The target was a bacterial protein containing a DUF4365 domain, and the sequence used may represent only one domain of it. Its site combined strands, loops and short helical stretches, with aliphatic and aromatic side chains lying among several lysines. The binder was a 63-residue miniprotein with two helices. All structures and effects on binding described here were computed, and none was measured.

Target sequence: MTFRPKYETFEDLSKETIAIKKFISSFGEPVDFAKLPIQYKMDFCLIDNKTIKTFVEVKCRTNEKIAFSTYIISMSKVVVARSYSDFGVNCILLVQWTDQMGWVDLSSKEWDAKIGGRKDRGDWQDIEPVVHIPISEFNTVGEA

Starting binder sequence: QNKSDEEKEKKRELKELEHFEEILEETIKELEKNPNEDKSEILLKIFKPILEEVREMIKYLKS

The two are predicted to dock like this:
Amino acid sequence: MTFRPKYETFEDLSKETIAIKKFISSFGEPVDFAKLPIQYKMDFCLIDNKTIKTFVEVKCRTNEKIAFSTYIISMSKVVVARSYSDFGVNCILLVQWTDQMGWVDLSSKEWDAKIGGRKDRGDWQDIEPVVHIPISEFNTVGEA
Amino acid sequence: QNKSDEEKEKKRELKELEHFEEILEETIKELEKNPNEDKSEILLKIFKPILEEVREMIKYLKS
Repeated sequence: MTFRPKYETFEDLSKETIAIKKFISSFGEPVDFAKLPIQYKMDFCLIDNKTIKTFVEVKCRTNEKIAFSTYIISMSKVVVARSYSDFGVNCILLVQWTDQMGWVDLSSKEWDAKIGGRKDRGDWQDIEPVVHIPISEFNTVGEA
Repeated sequence: QNKSDEEKEKKRELKELEHFEEILEETIKELEKNPNEDKSEILLKIFKPILEEVREMIKYLKS
């Protein structure tokens, strides 16, 4: 029995790292980042003025943003994000679609909750509460 | 059999933990420069326990 890795697979980490670097490059100021251990339930932290200010959850999708009217995220992720926000760490969801990148503050609003699950694995045991975030809630990331 | 893959994962995880440890230490240091701010006190209550946990993870991976 060995220690389970605390981080995602190498390939998934590379895609997320590319996304966070694109996101940070859109800022007008230097901001650094570090990968979080998986137990903290967020992918990265952002460092501004030598201080951790923000946690970021990164998702890379294979569709265009407008392919669906809402973005679906686990309720447990939203609850974790709100808990961090109560202690003063901002938590955002960063999504890289095939045609654009956008972000939303996970603690900014109460969105509709539903029971949902993953069908793509043939395993209905992953049915869990989810939150539907309207696509219009995302702030588009642009490069100047 | 798959020791090379496990060693690569362990090395990568250690590198990332040590980087996060450094960032946590700098964050705590900066927050302690201004301890009278309400946000500083609250954030220290979060980051100090996280730093302790990260140091334990590093010890485990090096053992």

In the starting model, the binder's first helix ran from target Y7, past K35, L36 and P37, to I47, K50 and I52. Its second helix met target Q39 and Y40 and the stretch from F87 to V89. Each candidate was made from the template, meaning the best design up to that point, and was compared with it. Edits always refer to binder positions.

With D5→P, the binder was predicted to hold the target less avidly. D5 lay near the beginning of the first helix and had no steady contact with the target, yet the candidate could not be docked with confidence. Proline restricts the backbone and removes an amide hydrogen, which may have disturbed the start of the helix, but no lost contact accounted for the result.

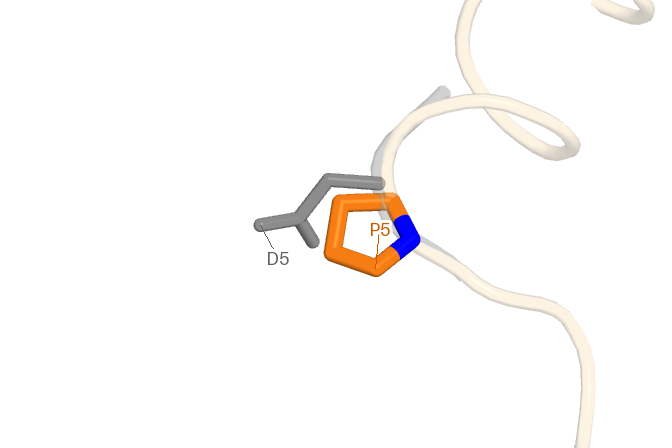
D5→P is overlaid on the template's pose, with the old side chain gray and the new one orange; target residues, blue in these close-ups, are too distant to appear here. Only one of the repeated predictions is pictured each time, with dashes for its possible hydrogen bonds; a bond that most other predictions lack is treated as absent in the text.

On my reading of the models, Y60→V was a loss for binding. Y60, near the end of the second helix, also lacked a steady target partner, and the candidate's placement was uncertain. Valine is branched close to the backbone and is a poor helix former, so the cost may have arisen within the binder. The contacts themselves offered no explanation.

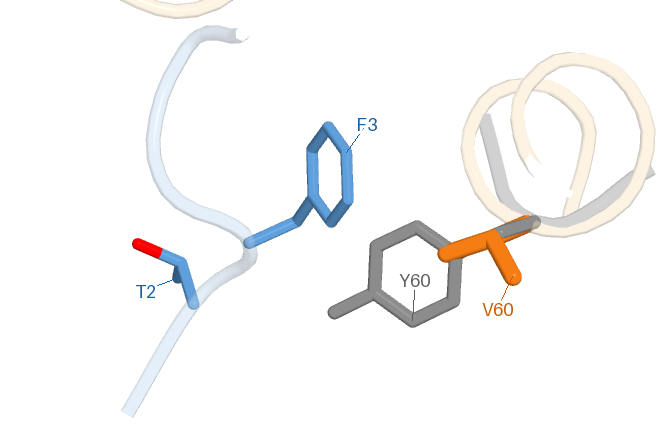
Y60→V is overlaid on the template's pose, near target T2 and F3.

With E13→R applied, predicted binding was greatly reduced. E13 in the first helix had rested against target Y7, whereas no reliable complex emerged with arginine. The edit reversed a charge near target R4 and K6, so electrostatic repulsion was a plausible cause.

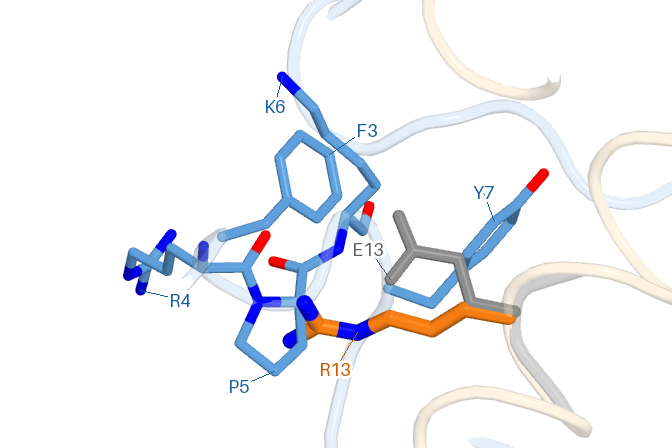
E13→R is overlaid on the template's pose, beside the target segment from F3 to Y7.

With F20→L, the binder was expected to engage the target much as before. F20, midway along the first helix, had lain against target L36, P37 and C45. Leucine kept L36 and P37 and exchanged C45 for A34, while binder E30 lost touch with target K50 and binder M57 with target Q39. A smaller hydrophobic side chain apparently served this nonpolar patch adequately, but it brought no advantage, and the template kept F20.

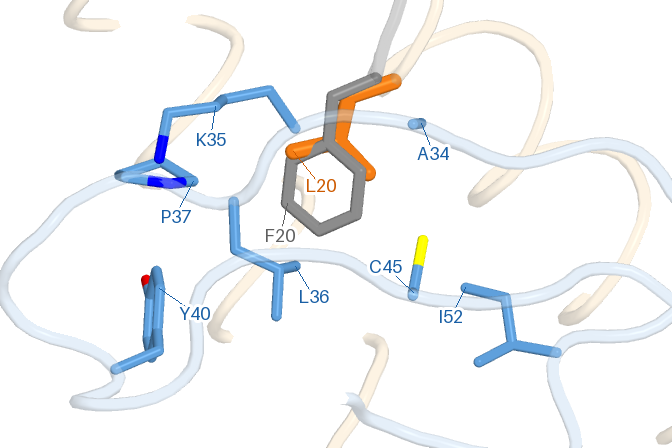
F20→L is shown among target residues including A34, L36, P37 and C45.

The predictions marked E16→Y as a loss for binding. E16 in the first helix had touched target Y7 and K35, and with tyrosine the binder found no dependable position. Replacing a carboxylate beside a lysine with a bulky neutral ring probably gave up a useful attraction.

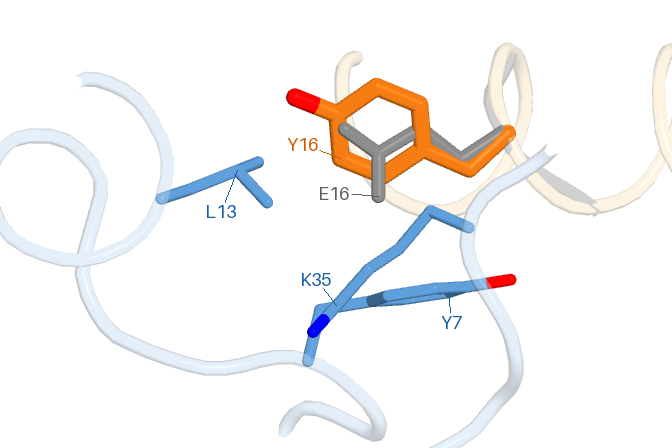
E16→Y is overlaid on the template's pose, with target Y7, L13 and K35.

Once E30→D was applied, modelled binding was reduced. E30, late in the first helix, had lain alongside target K50, and the candidate's pose was uncertain. Aspartate keeps the charge but is shorter by one methylene and less suited to a helix, so reach or helical stability may have mattered here.

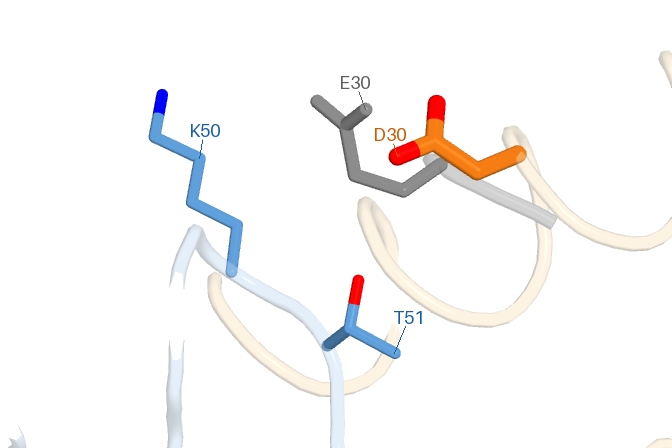
E30→D is shown beside target K50 and T51.

With L17→M, the binder was predicted to bind less avidly. L17 in the first helix had leaned on target Y7, but the methionine candidate gave no trustworthy complex. Both side chains are hydrophobic, and I could only infer that compact, branched leucine fitted better than a more flexible chain. The starting design therefore remained the template.

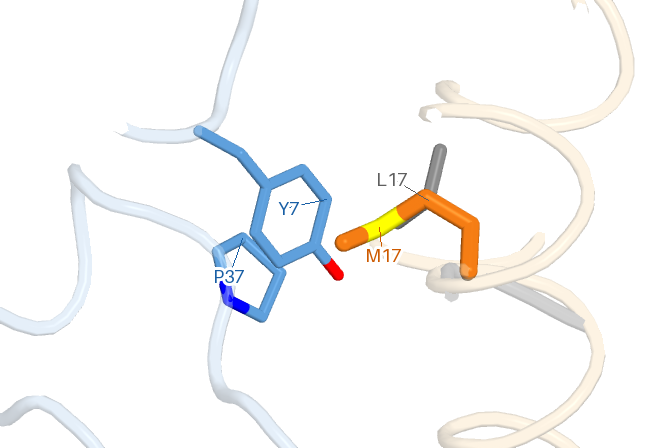
L17→M is overlaid on the template's pose, near target Y7 and P37.

As I read the models, I42→K was a large gain for binding. I42, early in the second helix, had rested on target F87. Lysine preserved that contact, and binder K45, about a turn further along, now met F87 as well. The methylenes of a lysine can lie along an aromatic ring while its charged tip stays in water, which may have suited this position better than isoleucine did. Target D86 was nearby and could have added some attraction, although no salt bridge was seen. This candidate became the template.

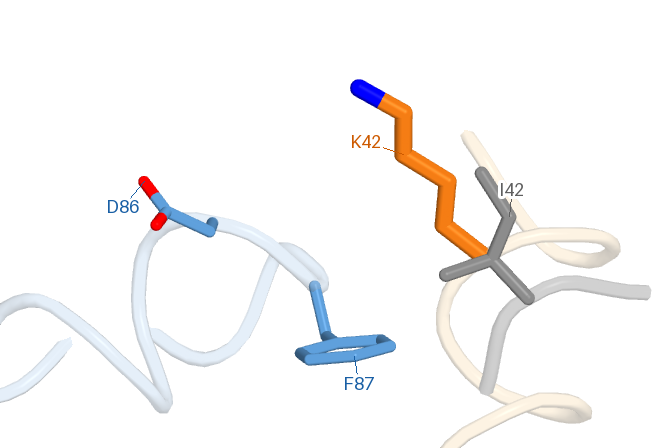
I42→K is shown with target D86 and F87.

With K42→V applied, computed binding fell sharply. The lysine had lain against target F87, whereas valine left the complex poorly defined. Valine and the original isoleucine are both uncharged and branched near the backbone, and both fared much worse than lysine. This suggested a preference for length, positive charge or helix-forming ability, without distinguishing among them.

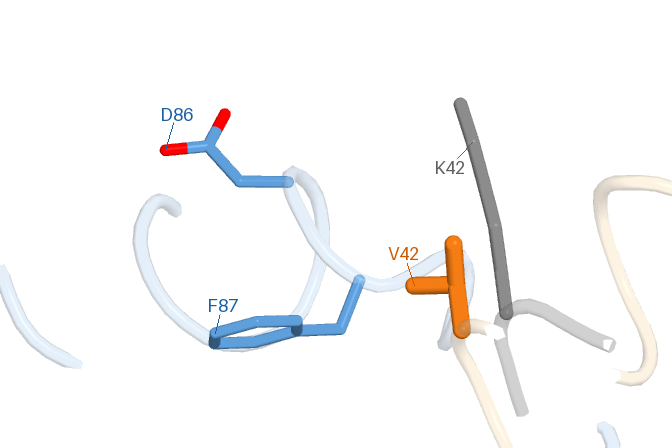
K42→V is shown with target D86 and F87.

With F20→Y, the binder was expected to bind far less avidly. The phenylalanine had contacted target L36, P37 and C45, and its replacement could not be placed reliably. Tyrosine adds only a hydroxyl, but that group needs room and a hydrogen-bonding partner, which this nonpolar patch may not have offered. The earlier tolerance of leucine was consistent with a position that needed hydrophobicity more than a ring.

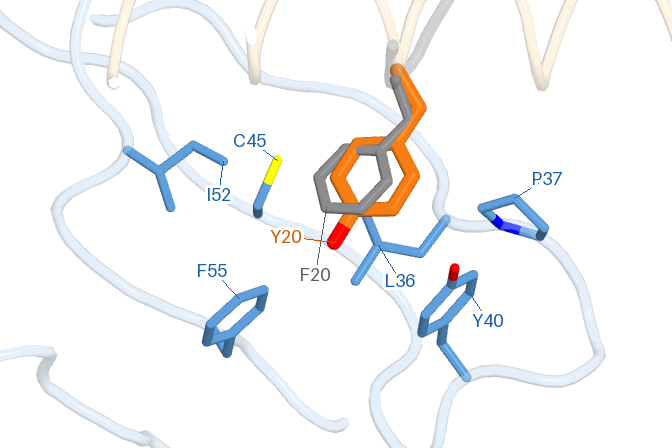
F20→Y is shown among target residues including L36, P37, C45 and I52.

In the predictions, E53→A amounted to a large loss for binding. E53 in the second helix had formed a hydrogen bond with target Y40, and without the glutamate no convincing pose was obtained. Alanine suits helices well but has no side-chain acceptor, so the missing polar contact was the likeliest cause.

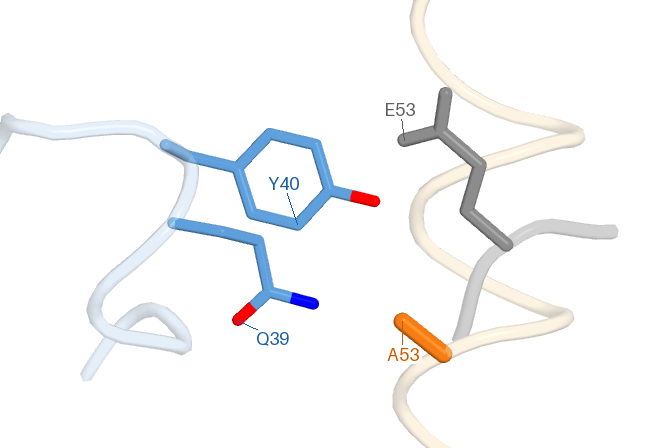
E53→A is shown next to target Q39 and Y40.

With R12→Y applied, predicted binding was essentially maintained. R12 in the first helix had touched target E11 in the template, and tyrosine made no steady target contact. In the starting design the arginine had instead hydrogen-bonded to the backbone of target E8. Its shifting partners and easy replacement suggested a peripheral role. With nothing gained, the template kept R12.

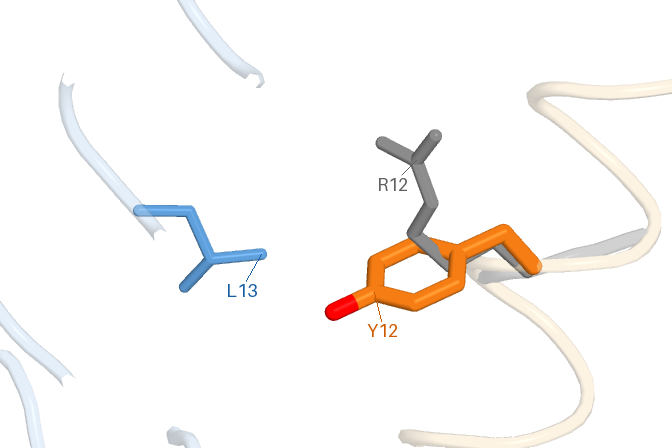
R12→Y is shown near target L13, with the earlier binder overlaid on the new pose.

With I46→Y, the binder was modelled as binding much less avidly. I46 in the second helix had nestled against target Y84 and F87. Tyrosine still reached both, but binder K45 lost its contact with F87. The larger side chain may have upset the fit around these rings, so that retaining the same partners did not mean retaining the same quality of packing.

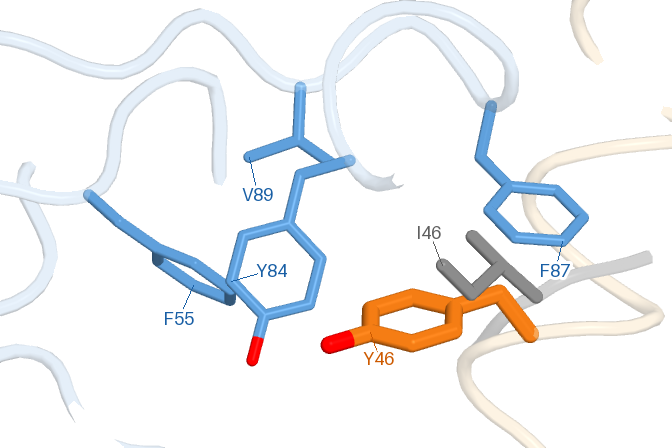
I46→Y is shown with target F55, Y84, F87 and V89.

I read E26→W as a large predicted loss for binding. E26 in the first helix had lain against target K50, and the tryptophan candidate had no well-defined position on the target. A broad, neutral indole was probably a poor substitute for a flexible acid beside this lysine and its polar neighbours.

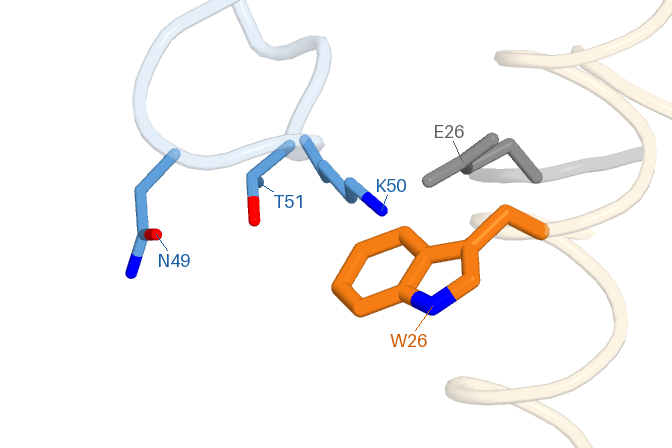
E26→W is shown beside target N49, K50 and T51.

After I46→V was applied, expected binding was greatly reduced. Valine kept the isoleucine's contact with target F87 but no longer reached Y84, and binder K45 again parted from F87. Since both a smaller and a larger residue had done this, position 46 appeared to need a closely matched size and shape.

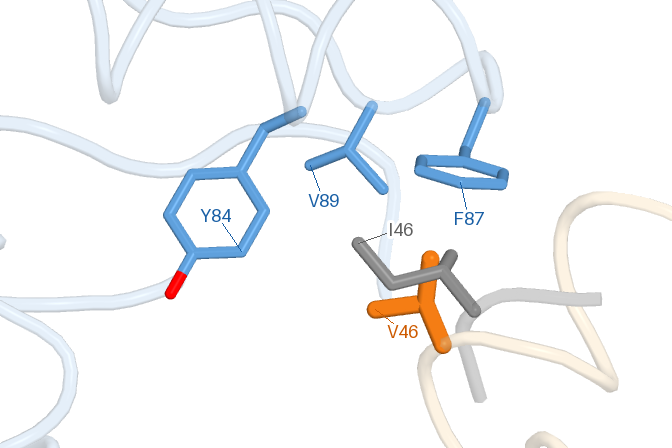
I46→V is shown with target Y84, F87 and V89.

With E30→D, this time on the template carrying K42, the binder was predicted to bind far less avidly. E30 had still been in contact with target K50, and aspartate again left the pose in doubt. A loss in both backgrounds strengthened the inference that negative charge alone was insufficient here.

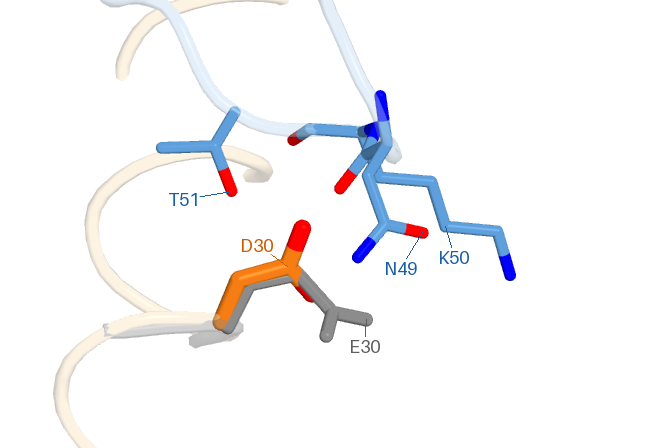
E30→D is overlaid on the template's pose, near target N49, K50 and T51.

By my reading of the models, L43→R was a gain for binding. L43, early in the second helix, had touched target G88 and V89. Arginine gave up V89, kept G88 and extended alongside target K53. It also formed a hydrogen bond to the backbone of G88, and its own backbone formed one with that of F87. Elsewhere, binder K39 came against G88, and salt bridges appeared between binder E16 and target K35 and between binder E26 and target K50. A long hydrogen-bond donor probably suited the accessible backbone of this glycine loop and may have settled the binder as a whole, despite the like charge of K53. This candidate became the template, carrying both K42 and R43.

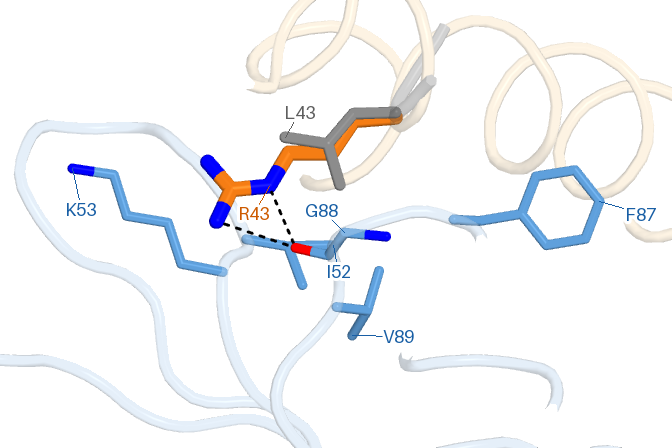
L43→R is shown with target I52, K53, F87, G88 and V89.

With K10→R applied, computed binding was about the same. Neither residue made a steady target contact from this early position in the first helix, and the positive charge was conserved. The salt bridge between binder E26 and target K50 disappeared without an evident penalty, which cautioned against giving that bridge much credit for the preceding gain. The template kept K10.

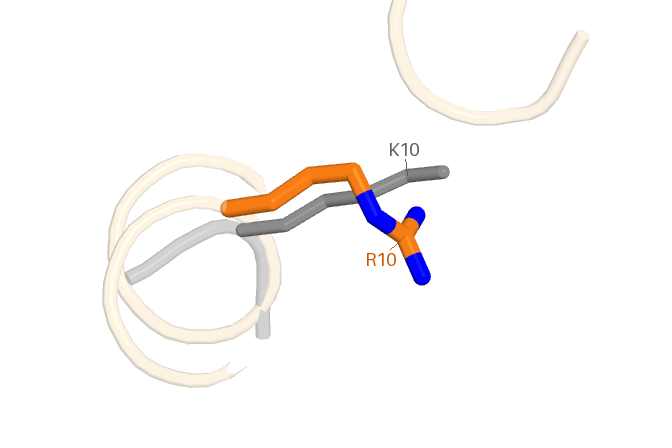
K10→R is shown with no target residue close enough to be drawn.

The best design overall was thus the starting binder with I42→K + L43→R. It was predicted to bind far better than the start, and its interface was modelled with confidence.

Final binder sequence: QNKSDEEKEKKRELKELEHFEEILEETIKELEKNPNEDKSEKRLKIFKPILEEVREMIKYLKS

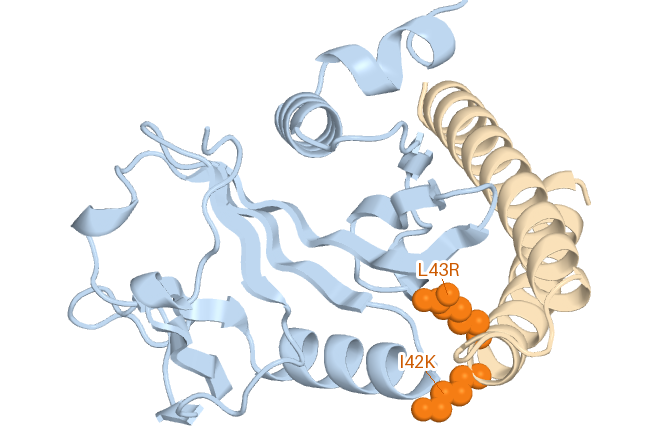
The final complex is shown with the target pale blue, the binder pale orange and the side chains changed by I42→K + L43→R as orange spheres.

Taken together, the predictions favored a hydrophobic centre bordered by long polar side chains. Binder position 20 needed a nonpolar residue against target L36 and P37, with phenylalanine or leucine accepted, and position 46 favored isoleucine against target Y84 and F87. Binder I23, L24, T27 and F47 gathered around target I52, and binder I50 and M57 met target Y40, although none of these was tested by an edit. Near target F87 and G88, the models preferred lysine at binder position 42 and arginine at 43 to the original hydrophobic residues. They also favored keeping binder E16 opposite target K35, E26 and E30 opposite target K50, and E53 as a hydrogen-bonding partner for target Y40, along with E13 and L17 in the first helix.

The changes the predictions disfavored were a hydroxyl on the ring at binder position 20, tyrosine or valine at 46, short branched residues at 42, and shortening, neutralizing or reversing the glutamates that faced the target. Positions 10 and 12 tolerated the edits tried, but proline at 5 and valine at 60 showed that even a residue without steady target contacts could not be assumed free to change.